The target is the putative flagellar basal-body rod protein FlgB from Magnetofaba australis.

Target sequence: MIKYESREVAPVEIPEAKMDIQVTNDHQLTQIALRGEFVYSTMPSFVHLIKKLHGSERYCVDLGKATRIDSSGMGALLLLRDLVGEDHTRVVLCNMQPRVRQTLIKANFHRLFTLSDACKSAA

Starting nanobody, numbered sequentially along the chain: QVQLQESGGGLVQAGGSLRLSCAASGNIEDLYLMGWYRQAPGKEREFVAAITLSGTTLYADSVKGRFTISRDNAKNTVYLQMNSLKPEDTAVYYCASNLGDYWGQGTQVTVSS

Computed backbone of the complex, before any changes:
């Protein structure tokens, strides 16, 4: 006979990749701070945001709280570069944790973006 | 409005090659980034390759060295040359603009062992 045990168990949410985006901007500088995982499932929010950005002279993407980036995230950074100008000095990627930095260097992003320890150094 | 039309899919034996094409039409002036994604049965859609208007390319690690993305701006067409195909490359391949603003209908690639 099958023994049945019943108790009320709170729903367990299976974690999915999550990302927070915070933006400050004016005509001189747009700063985009990313927290969490910058991957396929979280990337649409970033893309929606950057397509609405207008007219700053410089852009900083703060990756200090970004824990992972995949090829979709890297593609979104390329889209940002194309949208704001292809000069590698216009978009700075900064504060990368070691794993994220290695991923970006492996993809030759240091040839396409300025990589820095701090976003404000691009000012 | 943008329309994307994929072609070139099919059945191929492992080790073989296919070339996918994606022709873009409509209001194509904002197509800064074009790319390919794929979705295998029971899996989520995944990034394969992308190319910017200026010709800069990006590849997923699983296809690097075997696939080549290219772009003919005069024909508004993006290509994916797929060499050394493996059974795990079996999927529906989708062309996408700007990381998913517009999607094609997909073309099936099946790699038999």
């Amino acid at each position: 006979m099958i023994k049945y045990e019943s108790r009320e168990v709170a729903p367990v949410e299976i974690p999915e990749a999550k990302m927070d985006i915070q933006v400050t901007n004016d005509h001189q500088l747009t700063q985009i701070a990313l927290r969490g995982e910058f991957v396929y499932s979280t990337m649409p929010s970033f893309v929606h945001l950057i397509k609405k950005l207008h007219g700053s002279e410089r852009y900083c993407v703060d990756l200090g709280k970004a824990t992972r980036i995949d090829s979709s995230g890297m593609g979104a950074l390329l889209l940002l570069r194309d949208l704001v100008g292809e000069d590698h000095t216009r978009v700075v990627l900064c504060n990368m944790q070691p794993r994220v930095r290695q991923t970006l260097i492996k993809a030759n992003f240091h040839r396409l973006f300025t990589l820095s320890d701090a976003c404000k150094s691009a000012a | 409005q943008v329309q994307l039309q994929e072609s070139g899919g099919g059945l191929v034996q492992a080790g073989g090659s296919l070339r996918l094409s994606c022709a873009a039409s409509g209001n194509i002036e904002d197509l800064y980034l074009m790319g390919w994604y794929r979705q295998a049965p029971g899996k989520e859609r995944e990034f394969v390759a992308a190319i910017t208007l200026s010709g800069t390319t990006l590849y997923a690690d699983s296809v690097k060295g075997r696939f080549t993305i290219s772009r003919d701006n005069a024909k508004n067409t993006v290509y994916l040359q797929m060499n050394s195909l493996k059974p795990e490359d079996t999927a529906v391949y989708y062309c996408a603009s700007n990381l998913g603003d517009y999607w094609g209908q997909g073309t099936q690639v099946t790699v038999s062992s």

All structures and effects on binding described here come from computation, with nothing measured in an experiment.

What does p.Thr56Ile do to the starting design?

Prediction: The modelled interface is about as good as before. In CDR2, Thr56 rests against the target's Leu78, and the more hydrophobic isoleucine keeps that contact while also reaching Leu112. The extra contact brings no clear benefit, so the starting design remains the current lead.

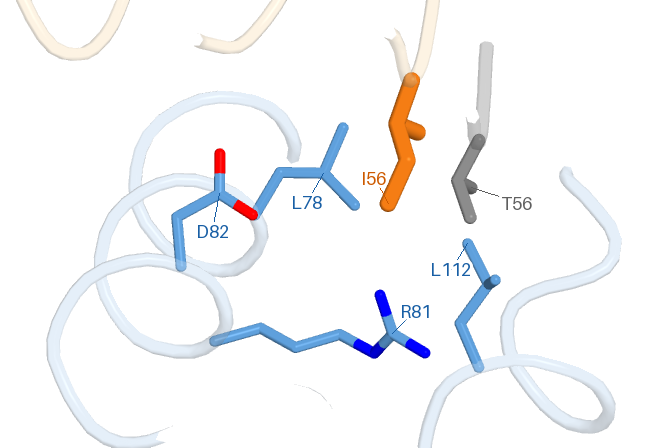
The p.Thr56Ile site near Leu78, Arg81, Asp82 and Leu112, with the old side chain gray, the new one orange and target residues blue. Dashes in these pictures mark polar contacts in a single prediction; the description keeps to bonds found in a majority of the models.

How does p.Tyr59Glu/p.Asp101Lys fare?

Prediction: The pair is predicted to diminish binding. Tyr59 in CDR2 only grazes the target's Ser71, while Asp101 in CDR3 forms a salt bridge with its Lys51. The variant cannot be placed reliably on the target. Repulsion between the two lysines is a plausible cause, though Glu59 may contribute.

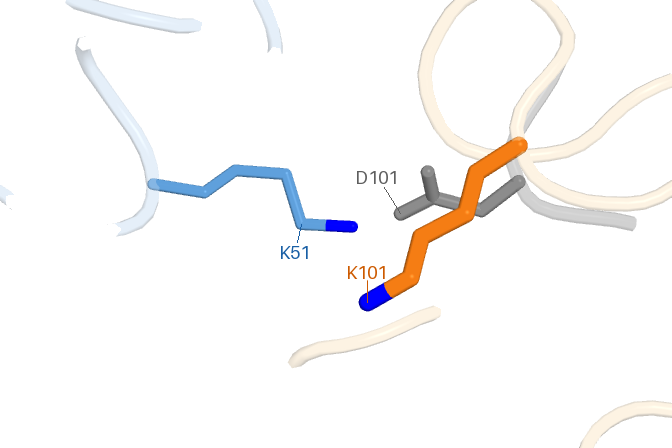
The p.Asp101Lys mutation with the target's Lys51.

What happens with p.Tyr32Trp?

Prediction: The modelled interface deteriorates. Tyr32 in CDR1 lies against Leu79 and Leu83 on a target helix. Tryptophan might seem a good partner for leucines, but its larger ring may not fit here. With the variant's pose uncertain, that remains a guess.

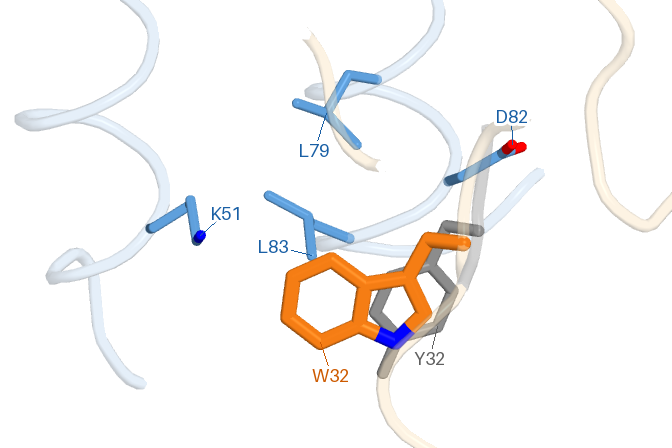
The p.Tyr32Trp site with the target's Lys51, Leu79, Asp82 and Leu83.

What is the effect of p.Thr52Ile/p.Leu99Glu?

Prediction: The predicted effect is negative. Thr52 in CDR2 touches the target's Leu78 and Asp82, and Leu99 in CDR3 sits against its Met43 and Ala76. No dependable binding mode emerges for the variant. Burying a charge among those nonpolar residues would be costly, but this trial cannot separate the two mutations.

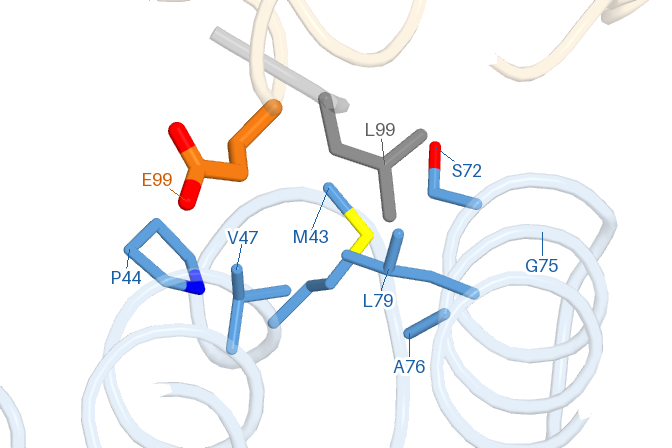
The p.Leu99Glu site amid target residues including Met43, Val47 and Ala76.

How does the nanobody respond to p.Ser54Phe/p.Tyr59Phe?

Prediction: It is predicted to bind worse. Ser54 in CDR2 hydrogen-bonds to Glu86 in a target loop, which a phenylalanine side chain cannot do. Tyr59, at the fringe near Ser71, also loses its hydroxyl. The pose becomes uncertain, and either mutation could be responsible.

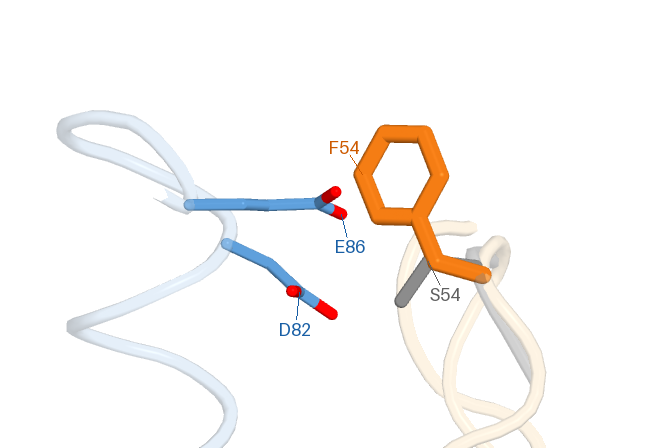
The p.Ser54Phe mutation beside the target's Asp82 and Glu86.

What comes of p.Thr52Trp/p.Tyr59His?

Prediction: The modelled interface deteriorates sharply, and no trustworthy pose is found. Tryptophan probably needs far more room than Thr52 occupies beside the target's Leu78 and Asp82. Tyr59 has little contact to lose, although its replacement cannot be ruled out as a cause.

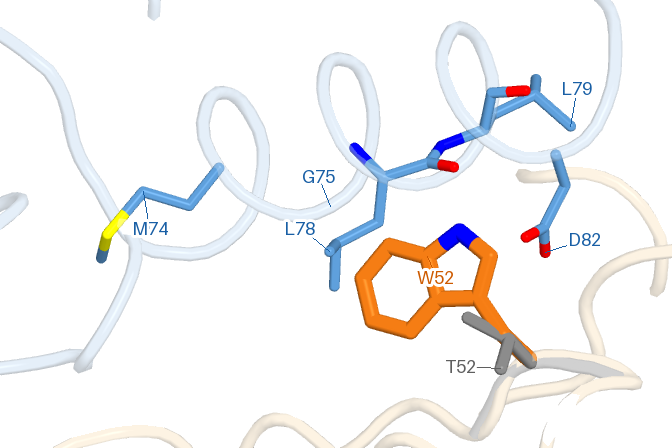
The p.Thr52Trp site with target residues including Leu78, Leu79 and Asp82.

What does p.Thr52Ile do alone?

Prediction: It is predicted to diminish binding, again leaving the pose unresolved. Isoleucine branches like threonine but is larger and has no hydroxyl. Together with the tryptophan variant, this suggests that the space by the target's Leu78 and Asp82 suits a small, partly polar residue.

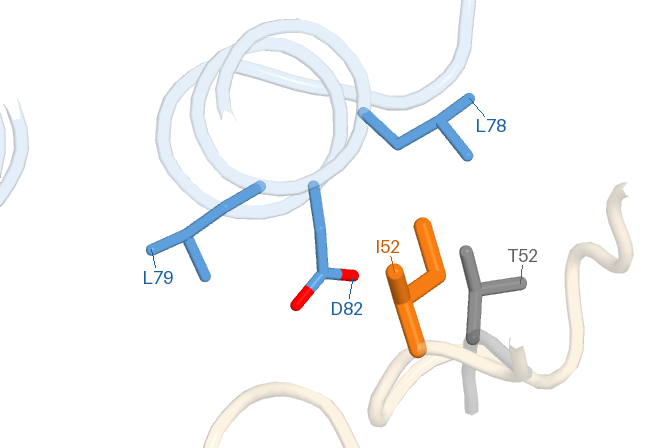
The p.Thr52Ile mutation near the target's Leu78, Leu79 and Asp82.

How does p.Tyr32Arg fare?

Prediction: This mutation is predicted to boost binding greatly. Arginine keeps tyrosine's contacts with the target's Leu79 and Leu83 and adds a salt bridge to Asp82. Its hydrocarbon stem can lie along the leucines while its charged tip meets the acid, which likely explains the gain. The variant becomes the current lead.

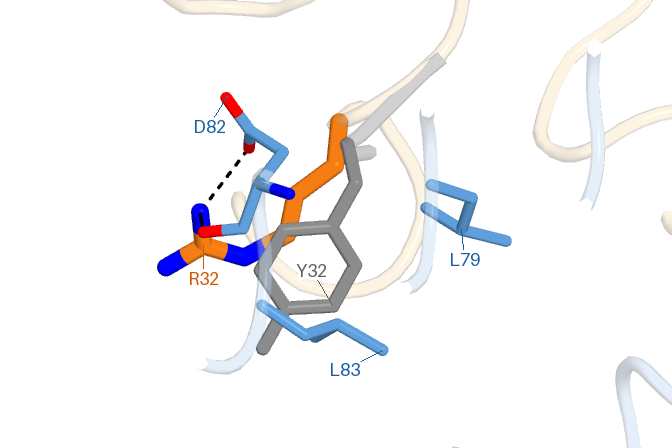
The p.Tyr32Arg mutation with the target's Leu79, Asp82 and Leu83.

What about p.Leu33Arg?

Prediction: The predicted effect is strongly negative. Leu33 in CDR1 fits against the target's Gly75, where the absence of a side chain lets the binder come close to the helix. A long, charged residue is probably hard to bury there, and the variant has no reliable placement.

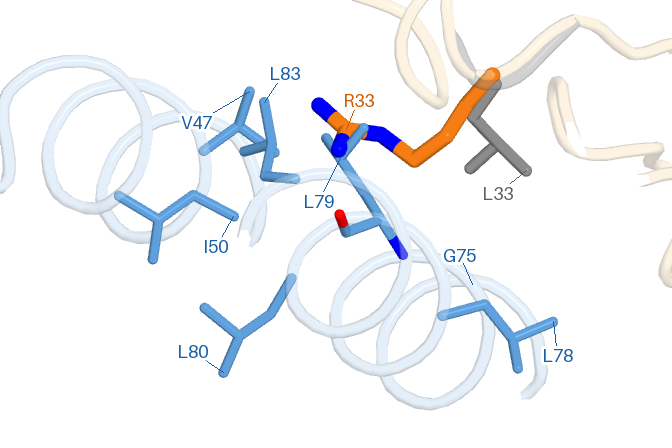
The p.Leu33Arg site among target residues including Gly75, Leu78 and Leu79.

What difference does p.Arg32Lys make?

Prediction: The variant is predicted to bind much worse. Lysine still touches the target's Leu83 but loses both the Leu79 contact and the salt bridge to Asp82. Positive charge alone is evidently insufficient, and arginine's reach and broad, flat tip seem to matter.

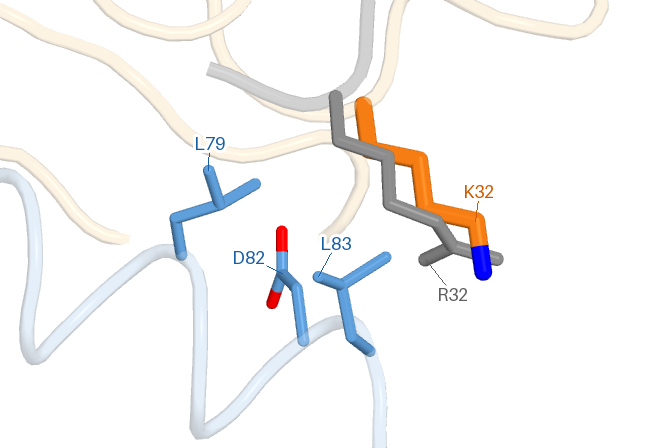
The p.Arg32Lys mutation alongside the target's Leu79, Asp82 and Leu83.

What is the effect of p.Leu33Val/p.Ser54Thr?

Prediction: The modelled interface deteriorates markedly. In the current lead, Leu33 meets the target's Gly75 and Ser54 hydrogen-bonds with Asp82. Both substitutions look conservative, yet each introduces a branch next to the backbone that could disturb a close fit. The resulting pose is too uncertain to show which matters.

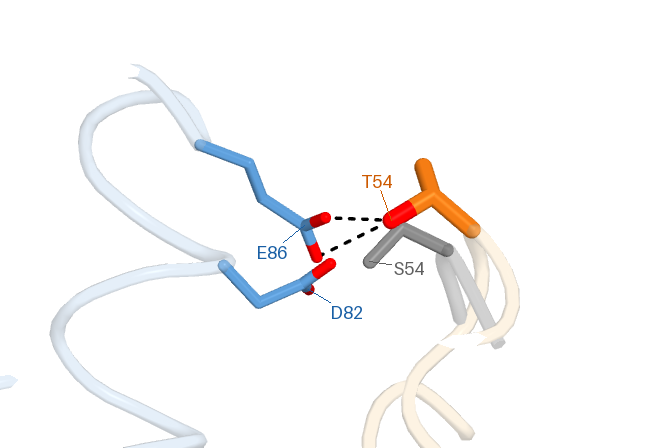
The p.Ser54Thr site with the target's Asp82 and Glu86.

What happens with p.Asp101Glu?

Prediction: The modelled interface improves. Glutamate retains the salt bridge to the target's Lys51, touches Val47 and makes a backbone hydrogen bond with Arg7. The binder's Leu99 now reaches Val47 too. The longer side chain may let CDR3 settle more snugly while keeping the charges paired. This mutation joins Arg32 in the current lead.

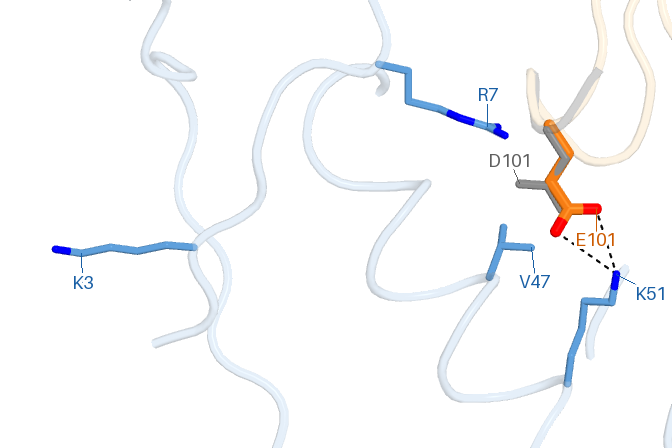
The p.Asp101Glu mutation with the target's Lys3, Arg7, Val47 and Lys51.

How does the nanobody respond to p.Leu58Phe?

Prediction: It is predicted to bind worse. Leu58 in CDR2 nestles against the target's Met74 and Leu78, and phenylalanine keeps these neighbors while adding Ser71 and Phe109. The contacts do not explain the decline, and they show that touching more of the target need not mean a better fit.

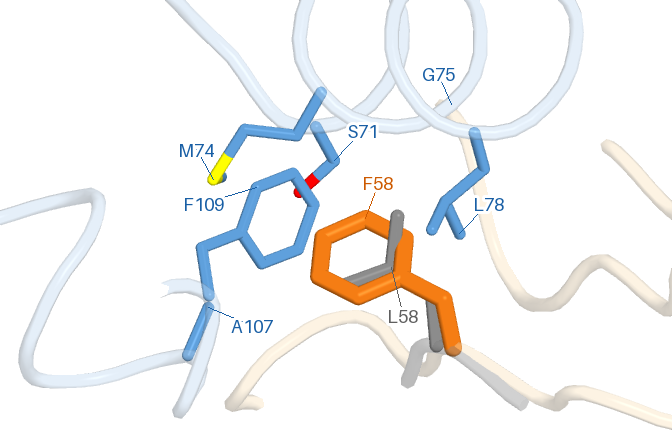
The p.Leu58Phe site with target residues including Ser71, Met74, Leu78 and Phe109.

What comes of p.Glu29Asp/p.Leu53Arg?

Prediction: The predicted effect is positive. Position 29 in CDR1 makes no persistent target contact with either acid. In CDR2, Leu53 only brushes the target's Asp82, whereas Arg53 forms a salt bridge with it. That is the more visible change, but neither mutation is tested alone. Both are carried into the current lead.

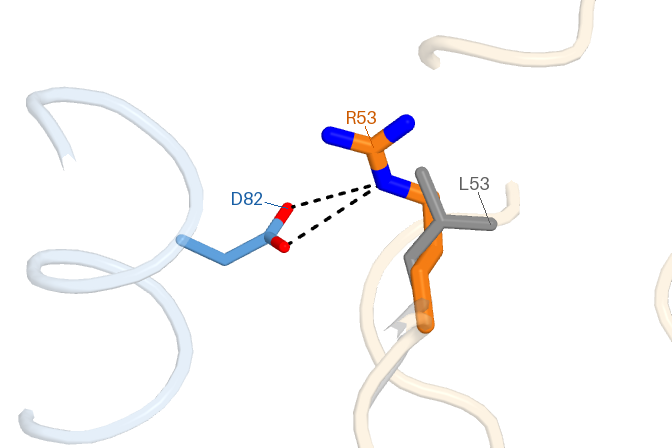
The p.Leu53Arg mutation facing the target's Asp82.

How does p.Arg32Tyr/p.Leu99Met fare?

Prediction: The pair is predicted to diminish binding severely. Tyr32 keeps the target's Leu79 and Leu83 but gives up arginine's salt bridge and backbone hydrogen bond to Asp82. Met99 touches Ser72 and Gly75, losing leucine's contacts with Met43, Val47 and Ala76. Elsewhere, the binder's Thr56 leaves Leu78 and its Tyr37 gains a hydrogen bond to Ser72. The earlier tyrosine-to-arginine result implicates position 32, leaving methionine's share unknown.

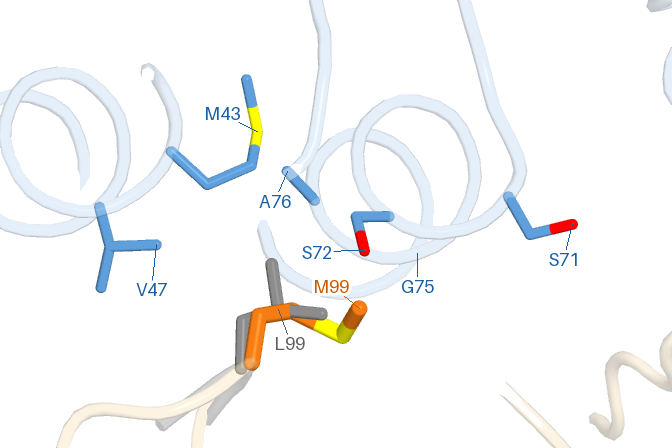
The p.Leu99Met site among target residues including Met43, Val47, Ser72, Gly75 and Ala76.

What does p.Leu58Gly do?

Prediction: The modelled interface deteriorates steeply, with no convincing pose. Glycine removes the side chain that covers the target's Ser71, Met74 and Leu78, and may also loosen the binder's backbone. Since phenylalanine does poorly too, this spot appears to prefer leucine's intermediate size and shape.

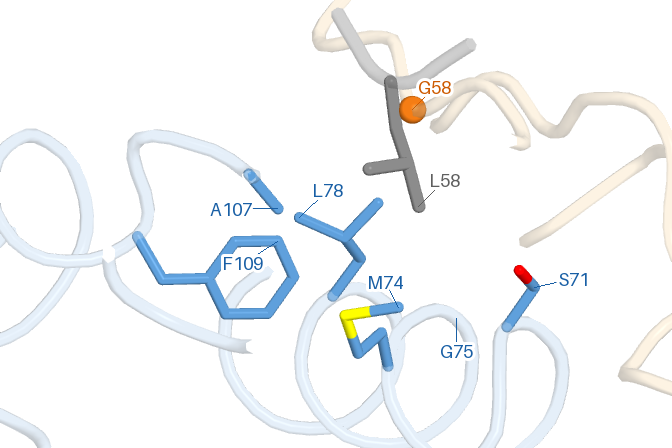
The p.Leu58Gly site with target residues including Ser71, Met74 and Leu78.

What difference does p.Arg53His make?

Prediction: Predicted binding is essentially unchanged. Histidine makes only glancing contact with the target's Asp82, so the salt bridge is gone, and the binder's Thr56 loses touch with Leu112. This bridge therefore looks dispensable, which cautions against crediting it for the earlier gain. The current lead keeps Arg53.

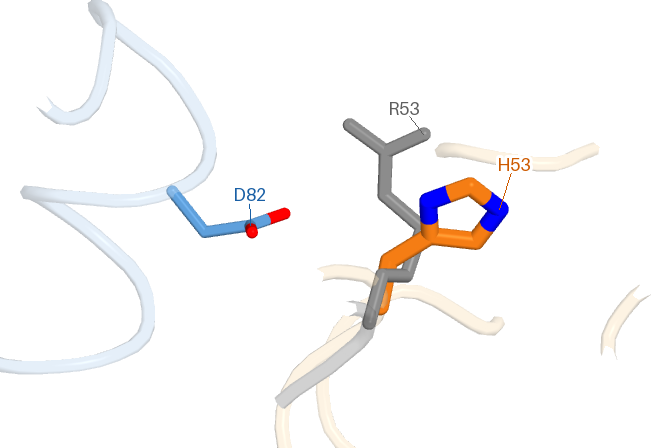
The p.Arg53His mutation next to the target's Asp82.

What happens with p.Leu99Ala/p.Glu101Ala?

Prediction: The variant is predicted to bind far worse. Ala99 touches only the target's Ala76, leaving Met43, Val47 and Gly75 behind, while Ala101 has no lasting contact and no bridge to Lys51. The binder's Thr56 also loses Leu112. CDR3 gives up hydrophobic contact and charge pairing together, so their separate costs are unknown.

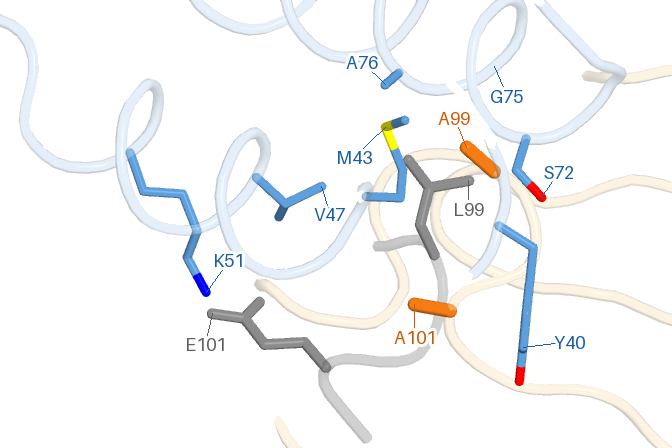
The p.Leu99Ala/p.Glu101Ala sites with target residues including Met43, Val47, Lys51 and Ala76.

What is the effect of p.Arg32Tyr/p.Arg53Lys?

Prediction: The predicted effect is heavily negative. Tyr32 again keeps the target's leucines but loses Asp82, and Lys53 makes a backbone hydrogen bond with Asp82 in place of a salt bridge. The binder's Tyr37 again gains a hydrogen bond to Ser72. Because histidine is tolerated at position 53, losing Arg32 is the likelier cause.

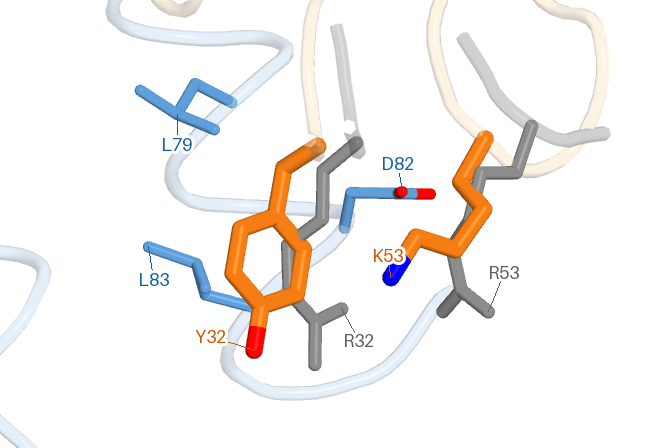
The p.Arg32Tyr/p.Arg53Lys sites with the target's Leu79, Asp82 and Leu83.

The best design overall carries p.Glu29Asp/p.Tyr32Arg/p.Leu53Arg/p.Asp101Glu. It has a confidently modelled interface and is predicted to bind much better than the starting nanobody.

Final sequence: QVQLQESGGGLVQAGGSLRLSCAASGNIDDLRLMGWYRQAPGKEREFVAAITRSGTTLYADSVKGRFTISRDNAKNTVYLQMNSLKPEDTAVYYCASNLGEYWGQGTQVTVSS

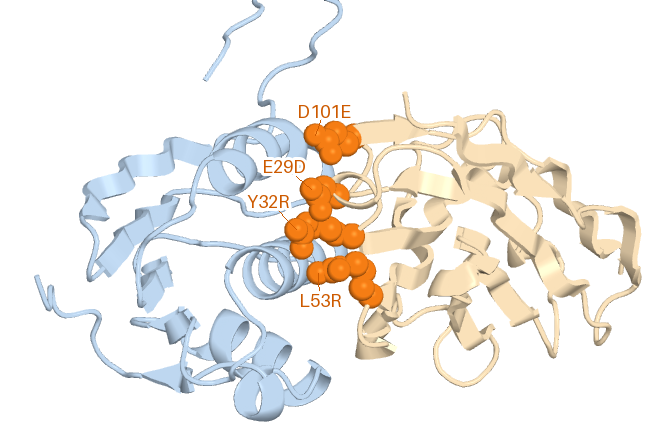
The whole final complex, with the target pale blue, the binder pale orange and side chains that differ from the start as orange spheres.

The predictions favor a binder that covers the target's nonpolar helical surface and pairs with the charges beside it. The clearest preference is arginine at binder position 32, lying along the target's Leu79 and Leu83 and bridging to Asp82. Tyrosine, tryptophan and lysine are all poorer choices. At the target's Lys51, glutamate is favored over aspartate at binder position 101, and the binder's Asp30 also pairs with that lysine in the final model. Position 53 is more forgiving, accepting arginine or histidine.

Between these charges, the predictions favor keeping the binder's leucines: Leu33 against Gly75 and Leu79, Leu58 against Ser71, Met74 and Leu78, and Leu99 against Met43, Val47, Gly75 and Ala76. Small polar residues appear to suit binder positions 52 and 54, though the evidence for Ser54, like that for Leu99, comes only from paired mutations. In the framework, Tyr37 and Trp103 meet the target's Tyr40 and Phe47 meets its Ser71, but these are untested.

The predictions argue against extra bulk at binder positions 52 and 58, stripping away the leucine side chains, placing a charge against the target's Gly75 and, more tentatively, setting a positive residue opposite its Lys51.